Scientist: The target is a bacterial Death-on-curing family protein.

Target sequence: MFDEEATDIVYLSLDDVLDLHTLVIERYGGLLGIKSQDRLQMVLQAPRQILFETELYPDLCSKAAVFTFLLVKHHPFNSANEATAFACLLRFLAINGACLRPEVGPDEIAWVFRALSHGDMDREELERWLRENVGILP

Starting minibinder sequence: EKERLEKAADKIKEELEEKLKKRRKERGSDSKDSEEENFLRRQVNDYYDVVEEFIERFESGGGGGDDWDDDDEEDALYFLAALIFLLLLLE

Every structure and binding outcome here comes from computational prediction rather than measurement.

The first design is F39Y+Y78V. The binder's Phe39, in helix 2, rests on the target's Cys99, Pro102 and Pro138, while Tyr78, in helix 3, lies against the target's Glu82, Ala83 and Phe113. How does it fare?

Colleague: It is a far better predicted binder and becomes the reference. Tyr39 keeps the ring's contacts and adds a hydrogen bond to the target's Leu100 backbone. Val78 meets the target's Glu82 and Phe86, and the binder's Leu77 now reaches the target's Val24 and Ala80. The smaller valine may let helix 3 settle closer, though either substitution could account for the gain.

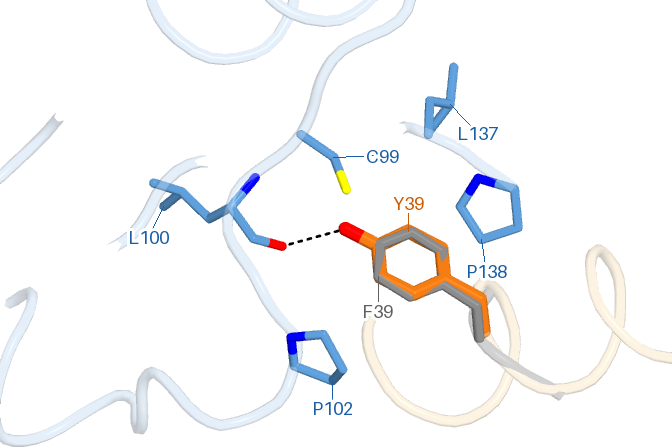
F39Y is shown near the target's Cys99, Leu100, Pro102 and Pro138, with the old side chain gray, the new one orange and target residues blue. Throughout, dashed lines are the polar contacts of just the one model drawn; the text counts only contacts that most of the models share.

Scientist: What about I12V+E35A+E74S? Ile12 in helix 1 leans on the target's Arg27, Glu35 grazes its Pro138, and Glu74 in helix 3 sits against its Glu82 despite their like charges.

Colleague: This is computed to be strongly unfavorable. No reliable bound arrangement emerges, so there are no new contacts to interpret. Removing a like charge sounds helpful, but the long Glu74 side chain may supply packing that serine cannot.

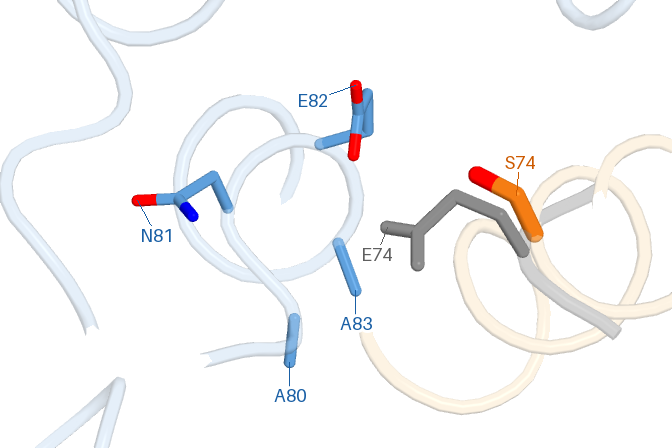
E74S is shown with the target's Ala80, Asn81, Glu82 and Ala83.

Scientist: And A8F+L80I+I84E? Ala8 only brushes the target's Arg27, Leu80 rests on its Tyr28, and Ile84 in helix 3 covers its Leu23, Val24 and Arg27.

Colleague: The combination is expected to hurt. Phe8 reaches Arg27 and Ile80 stays on Tyr28. Glu84 forms a salt bridge with Arg27 but gives up Leu23 and Val24, while the binder's Arg4 and Ile12 lose their contacts. An ion pair may be poor compensation for uncovering that hydrophobic patch.

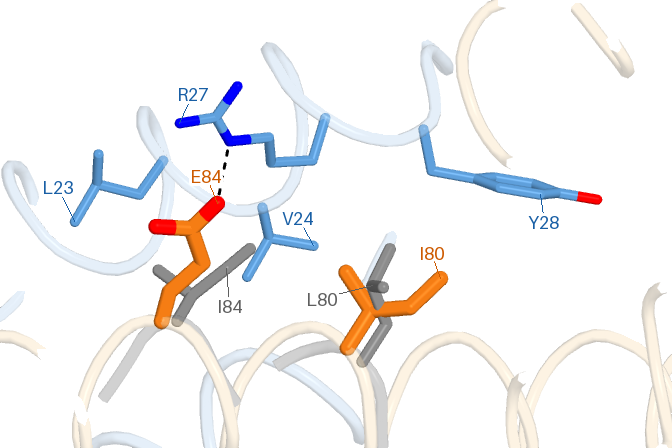
I84E and L80I are shown with the target's Leu23, Val24, Arg27 and Tyr28.

Scientist: How does E17D+E74T compare? Glu17 in helix 1 has no lasting target contact, and Glu74 lies against the target's Glu82.

Colleague: It is a much poorer predicted binder. Asp17 stays off the target and Thr74 still touches Glu82, but the binder's Leu77 loses the target's Val24 and Ala83, and Phe79 loses its Ile109. Threonine and aspartate both suit helices less well than glutamate, which might disturb how the binder sits.

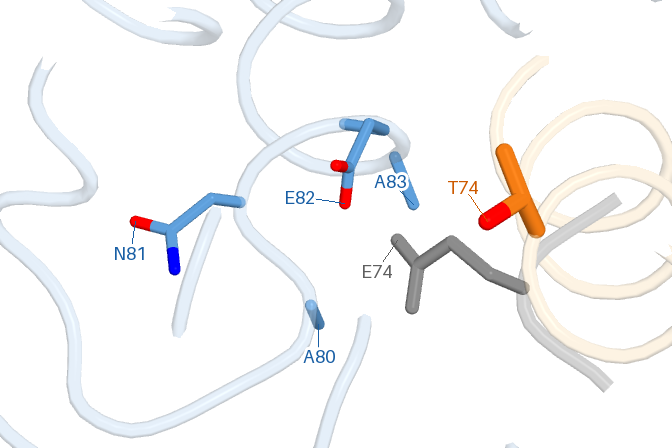
E74T is shown beside the target's Ala80, Asn81, Glu82 and Ala83.

Scientist: L77A+L88I changes helix 3. Leu77 nestles among the target's Val24, Tyr28, Ala80 and Ala83, and Leu88 touches its Leu20 and Leu23. What happens?

Colleague: The pair is predicted to be deleterious. Ala77 retains only Tyr28, and Ile88 trades Leu20 for the target's Arg91. Alanine probably leaves a hydrophobic hollow underfilled, although the two effects cannot be separated.

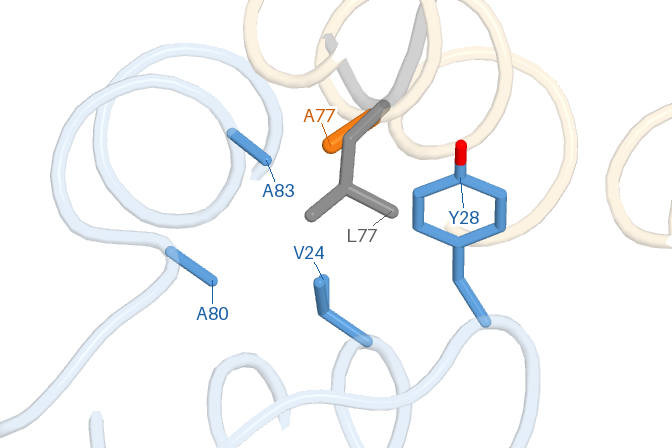
L77A is shown among the target's Val24, Tyr28, Ala80 and Ala83.

Scientist: What of L5F+V78D? Leu5 in helix 1 sits on the target's Tyr28, and Val78 on its Glu82 and Phe86.

Colleague: Expect it to hurt badly, with no trustworthy complex predicted. Aspartate would put a negative charge beside Glu82 and an aromatic surface, plausibly at the cost of both repulsion and lost hydration. The bulkier Phe5 could also contribute.

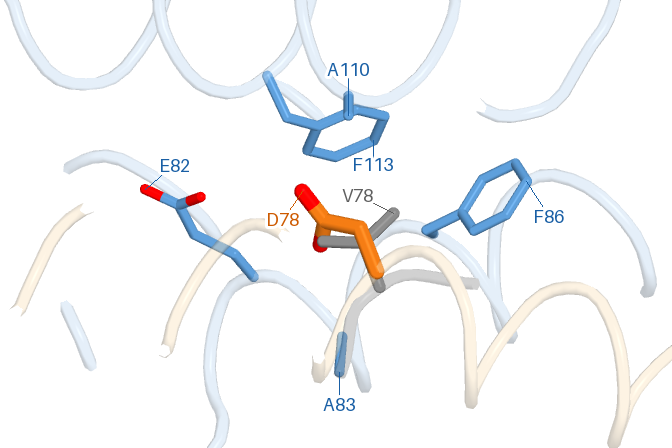
V78D is shown with the target's Glu82, Ala83, Phe86 and Phe113.

Scientist: And Y39K+V78L? Tyr39 lies on the target's Cys99, Pro102 and Pro138 and bonds to its Leu100 backbone, while Val78 meets its Glu82 and Phe86.

Colleague: The computed effect is very unfavorable. Lys39 finds no stable partner, and the neighboring binder residue Arg42 lets go of Pro102. Leu78 remains in hydrophobic company, against the target's Phe86 and Phe113. I suspect the loss of a flat ring beside the prolines, but leucine's extra size may matter too.

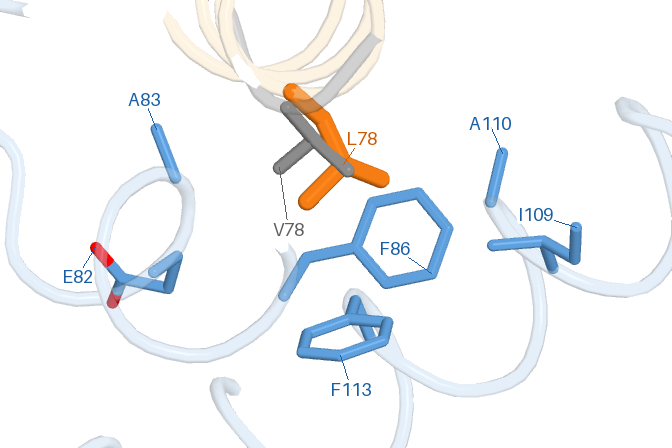
V78L is shown with the target's Glu82, Phe86, Ile109 and Phe113.

Scientist: In D67E+D75I, neither old residue holds a steady target contact in the reference. Asp67 is in a loop and Asp75 in helix 3. What is the prediction?

Colleague: It is predicted to be beneficial, and this design becomes the reference. Ile75 settles against the target's Ala110, Phe113 and Arg114, and the binder's Val78 also reaches Phe113. Glu67 stays clear of the target. The likely gain is hydrophobic burial, since even arginine offers a nonpolar stem to pack against.

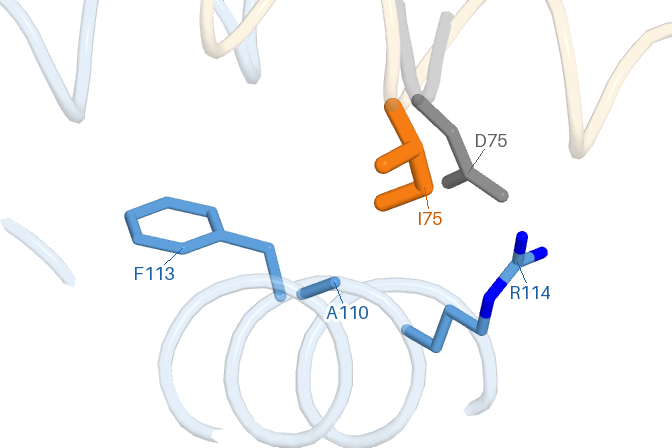
D75I is shown with the target's Ala110, Phe113 and Arg114.

Scientist: How about E36L+A81T+I84E? Glu36 in helix 2 skims the target's Pro138, Ala81 faces its Ala83, and Ile84 covers its Leu23, Val24 and Arg27.

Colleague: Predicted binding is far poorer. Leu36 finds the target's Leu137, and Thr81 adds its Val24 and Ala87. Glu84 touches Leu23, pairs with Arg27 and hydrogen bonds to the target's Tyr28. Meanwhile, the binder's Ile12 and Glu15 lose Arg27, and Glu73 loses its bond to Tyr28. Glu84 may be displacing existing partners, and both it and Thr81 bring polar groups into a greasy patch.

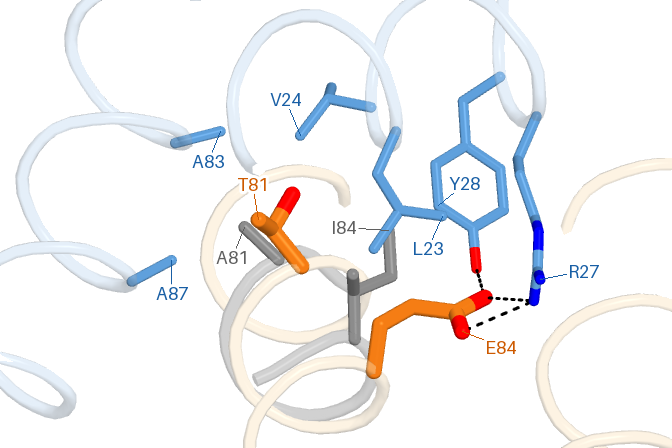
I84E and A81T are shown with the target's Leu23, Val24, Arg27, Tyr28, Ala83 and Ala87.

Scientist: Consider L5V+R42D+F79Q. Leu5 touches the target's Tyr28, Arg42 rests on its Pro102 and bonds to that backbone, and Phe79 spans its Pro106, Ile109 and Ala110.

Colleague: That is expected to hurt considerably. Val5 keeps Tyr28, but Asp42 loses contact, and the binder's Tyr39 leaves the target's Cys99, Leu100 and Pro102. Gln79 retains only Pro106, adding a hydrogen bond to its backbone. That bond probably cannot replace an aromatic ring's hydrophobic coverage, though R42D may share the blame.

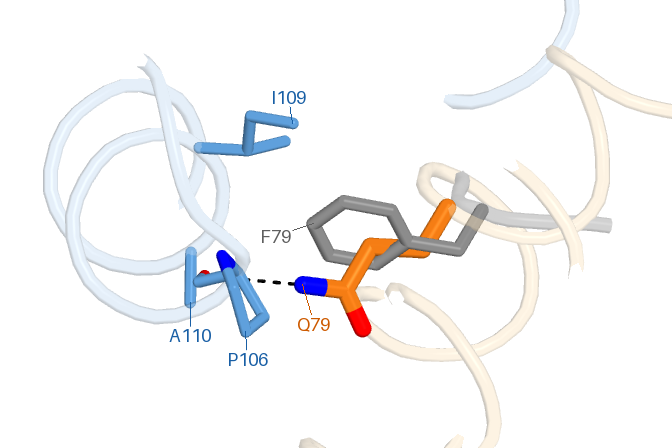
F79Q is shown with the target's Pro106, Ile109 and Ala110.

Scientist: What does Y39D+L87W do? Tyr39 contacts the target's Cys99, Leu100, Pro102 and Pro138, and Leu87 in helix 3 just grazes its Arg27.

Colleague: It is predicted to be highly deleterious. Asp39 disengages, the binder's Arg42 again loses Pro102, and Trp87 hardly reaches Arg27 despite its size. The resemblance to Y39K suggests that neither charge substitutes for a ring here.

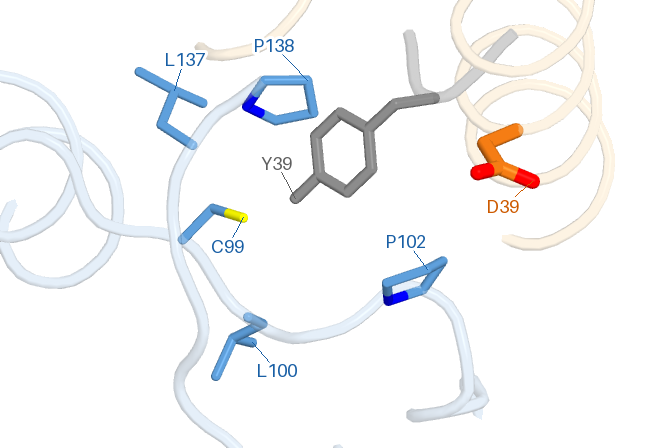
Y39D is shown with the target's Cys99, Leu100, Pro102 and Pro138.

Scientist: And E1G+L5I+L86Y? Glu1 at the terminus brushes the target's Tyr28, Leu5 rests on that same ring, and Leu86 in helix 3 has no regular target partner.

Colleague: This is a better predicted binder and takes over as the reference. Gly1 makes no lasting contact, Ile5 stays on Tyr28, and Tyr86 lightly touches the target's Leu90. Elsewhere, the binder's Arg57 gains a salt bridge with the target's Asp107. Tyr39 shifts to the target's Leu137, keeping Pro138 but leaving Cys99, Leu100 and Pro102, so its backbone hydrogen bond appears dispensable. The substituted residues' own contacts do not explain the improvement.

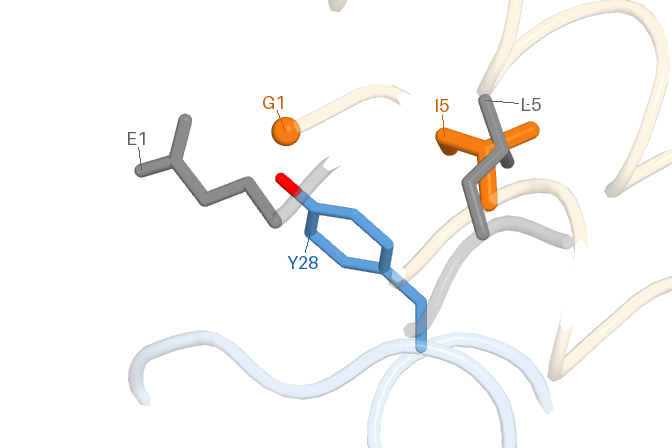
L5I and E1G are shown with the target's Tyr28.

Scientist: What about I12V+D71E? Ile12 leans on the target's Arg27, and Asp71, early in helix 3, hydrogen bonds to its His118.

Colleague: It is predicted to be neutral, so the reference stays. Val12 keeps Arg27. The longer Glu71 holds His118 and adds packing and a salt bridge with the target's Arg114. The binder's Asp72 already pairs with that arginine, so another acid may add little.

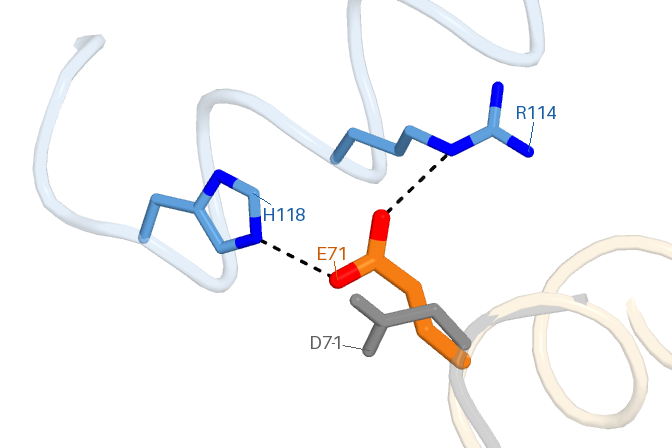
D71E is shown with the target's Arg114 and His118.

Scientist: Does I12V+L20I+D71E differ? Ile12 and Asp71 start from those same contacts, and the binder's Leu20 in helix 1 has no steady contact with the target.

Colleague: Computed binding is again about level with the reference. Val12 stays on Arg27, Glu71 engages Arg114 and His118, and Ile20 remains off the interface. A conservative swap away from the target seems to matter little.

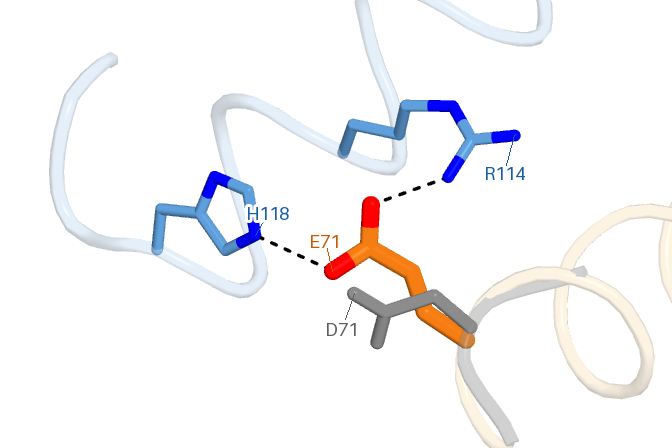
D71E is shown alongside the target's Arg114 and His118.

Scientist: And I12V+D46Q? Ile12 touches the target's Arg27, while Asp46 in helix 2 has no consistent target partner.

Colleague: Little change is expected. Val12 preserves its contact, and Gln46 only skims the target's Pro102 and Val104. Valine's repeated tolerance at position 12 suggests that the earlier failure of I12V+E35A+E74S owes more to the other substitutions.

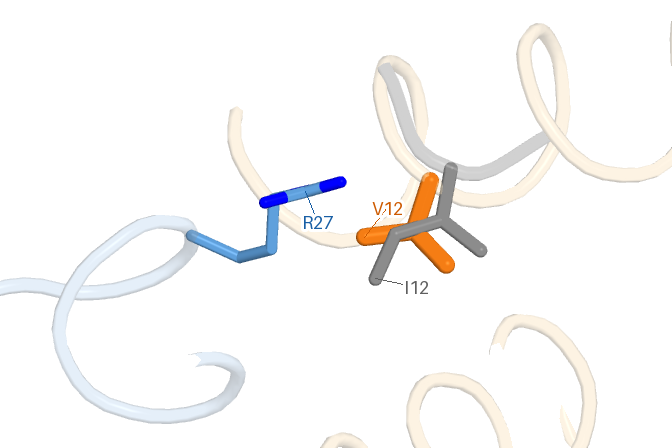
I12V is shown with the target's Arg27.

Scientist: How does E36L+D71E+D72N fare? Glu36 now lacks a stable contact, Asp71 bonds to the target's His118, and Asp72 forms a salt bridge with its Arg114.

Colleague: The prediction is essentially neutral. Asn72 hydrogen bonds to Arg114 while Glu71 takes over the salt bridge and keeps His118. Leu36 touches the target's Leu137, and the binder's Tyr39 moves off it, back to the target's Cys99, Leu100 and Pro102. These look like exchanges of roughly equal value.

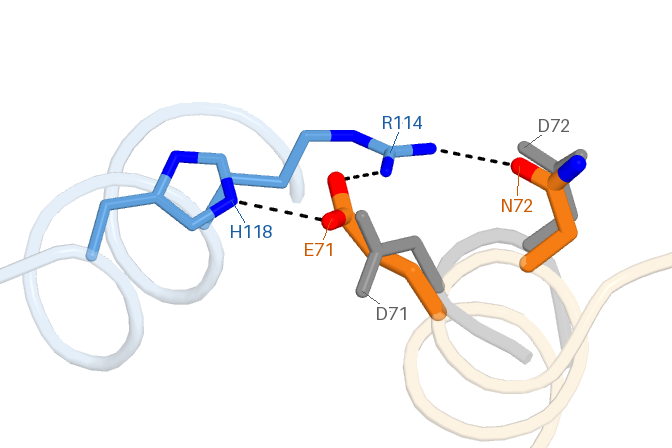
D71E and D72N are shown with the target's Arg114 and His118.

Scientist: What of Y39D+E74F? Tyr39 lies on the target's Leu137 and Pro138, and Glu74 sits against its Glu82 and hydrogen bonds to its Ser117.

Colleague: It is computed to be strongly unfavorable. Asp39 again loses the target. Phe74 touches the target's Glu82, Phe113, Arg114 and Ser117, but cannot keep the hydrogen bond. Losing the ring at 39 could suffice to explain the drop, so phenylalanine's own effect is uncertain.

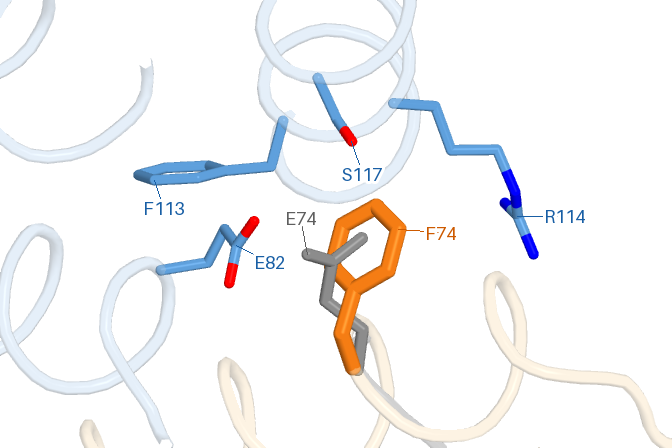
E74F is shown with the target's Glu82, Phe113, Arg114 and Ser117.

Scientist: Which design is best overall, and what does this target want?

Colleague: The reference carrying F39Y+Y78V, D67E+D75I and E1G+L5I+L86Y is a far better predicted binder than the start, with a confidently modelled interface.

Its sequence is: GKERIEKAADKIKEELEEKLKKRRKERGSDSKDSEEENYLRRQVNDYYDVVEEFIERFESGGGGGDEWDDDDEEIALVFLAALIFYLLLLE

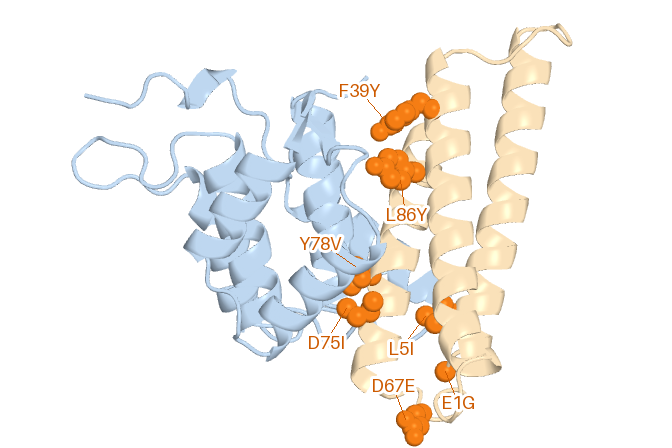
The final complex is shown with the target pale blue, the binder pale orange and side chains that differ from the start as orange spheres.

Colleague: The predictions favor a hydrophobic face on helix 3, though every substitution comes in a group, so individual credit remains an inference. The binder's Ile75 and compact Val78 cover the region around the target's Phe113, and Phe79 covers its Pro106 and Ile109. Leu77 and Ile84 pack around the target's Val24, with small Ala81 between them and Phe85 against its Leu90.

Beyond that face, the predictions favor an aromatic ring at binder position 39, and aliphatic residues at 5 and 12 against the target's Tyr28 and Arg27. At the rim, they support keeping an acid near the target's Arg114, and Glu74 despite its like-charged neighbor, since every design replacing it does far worse. They argue against charge at 39, 78 or 84, shrinking Leu77, and trading hydrophobic packing at 79 or 84 for a hydrogen bond or salt bridge.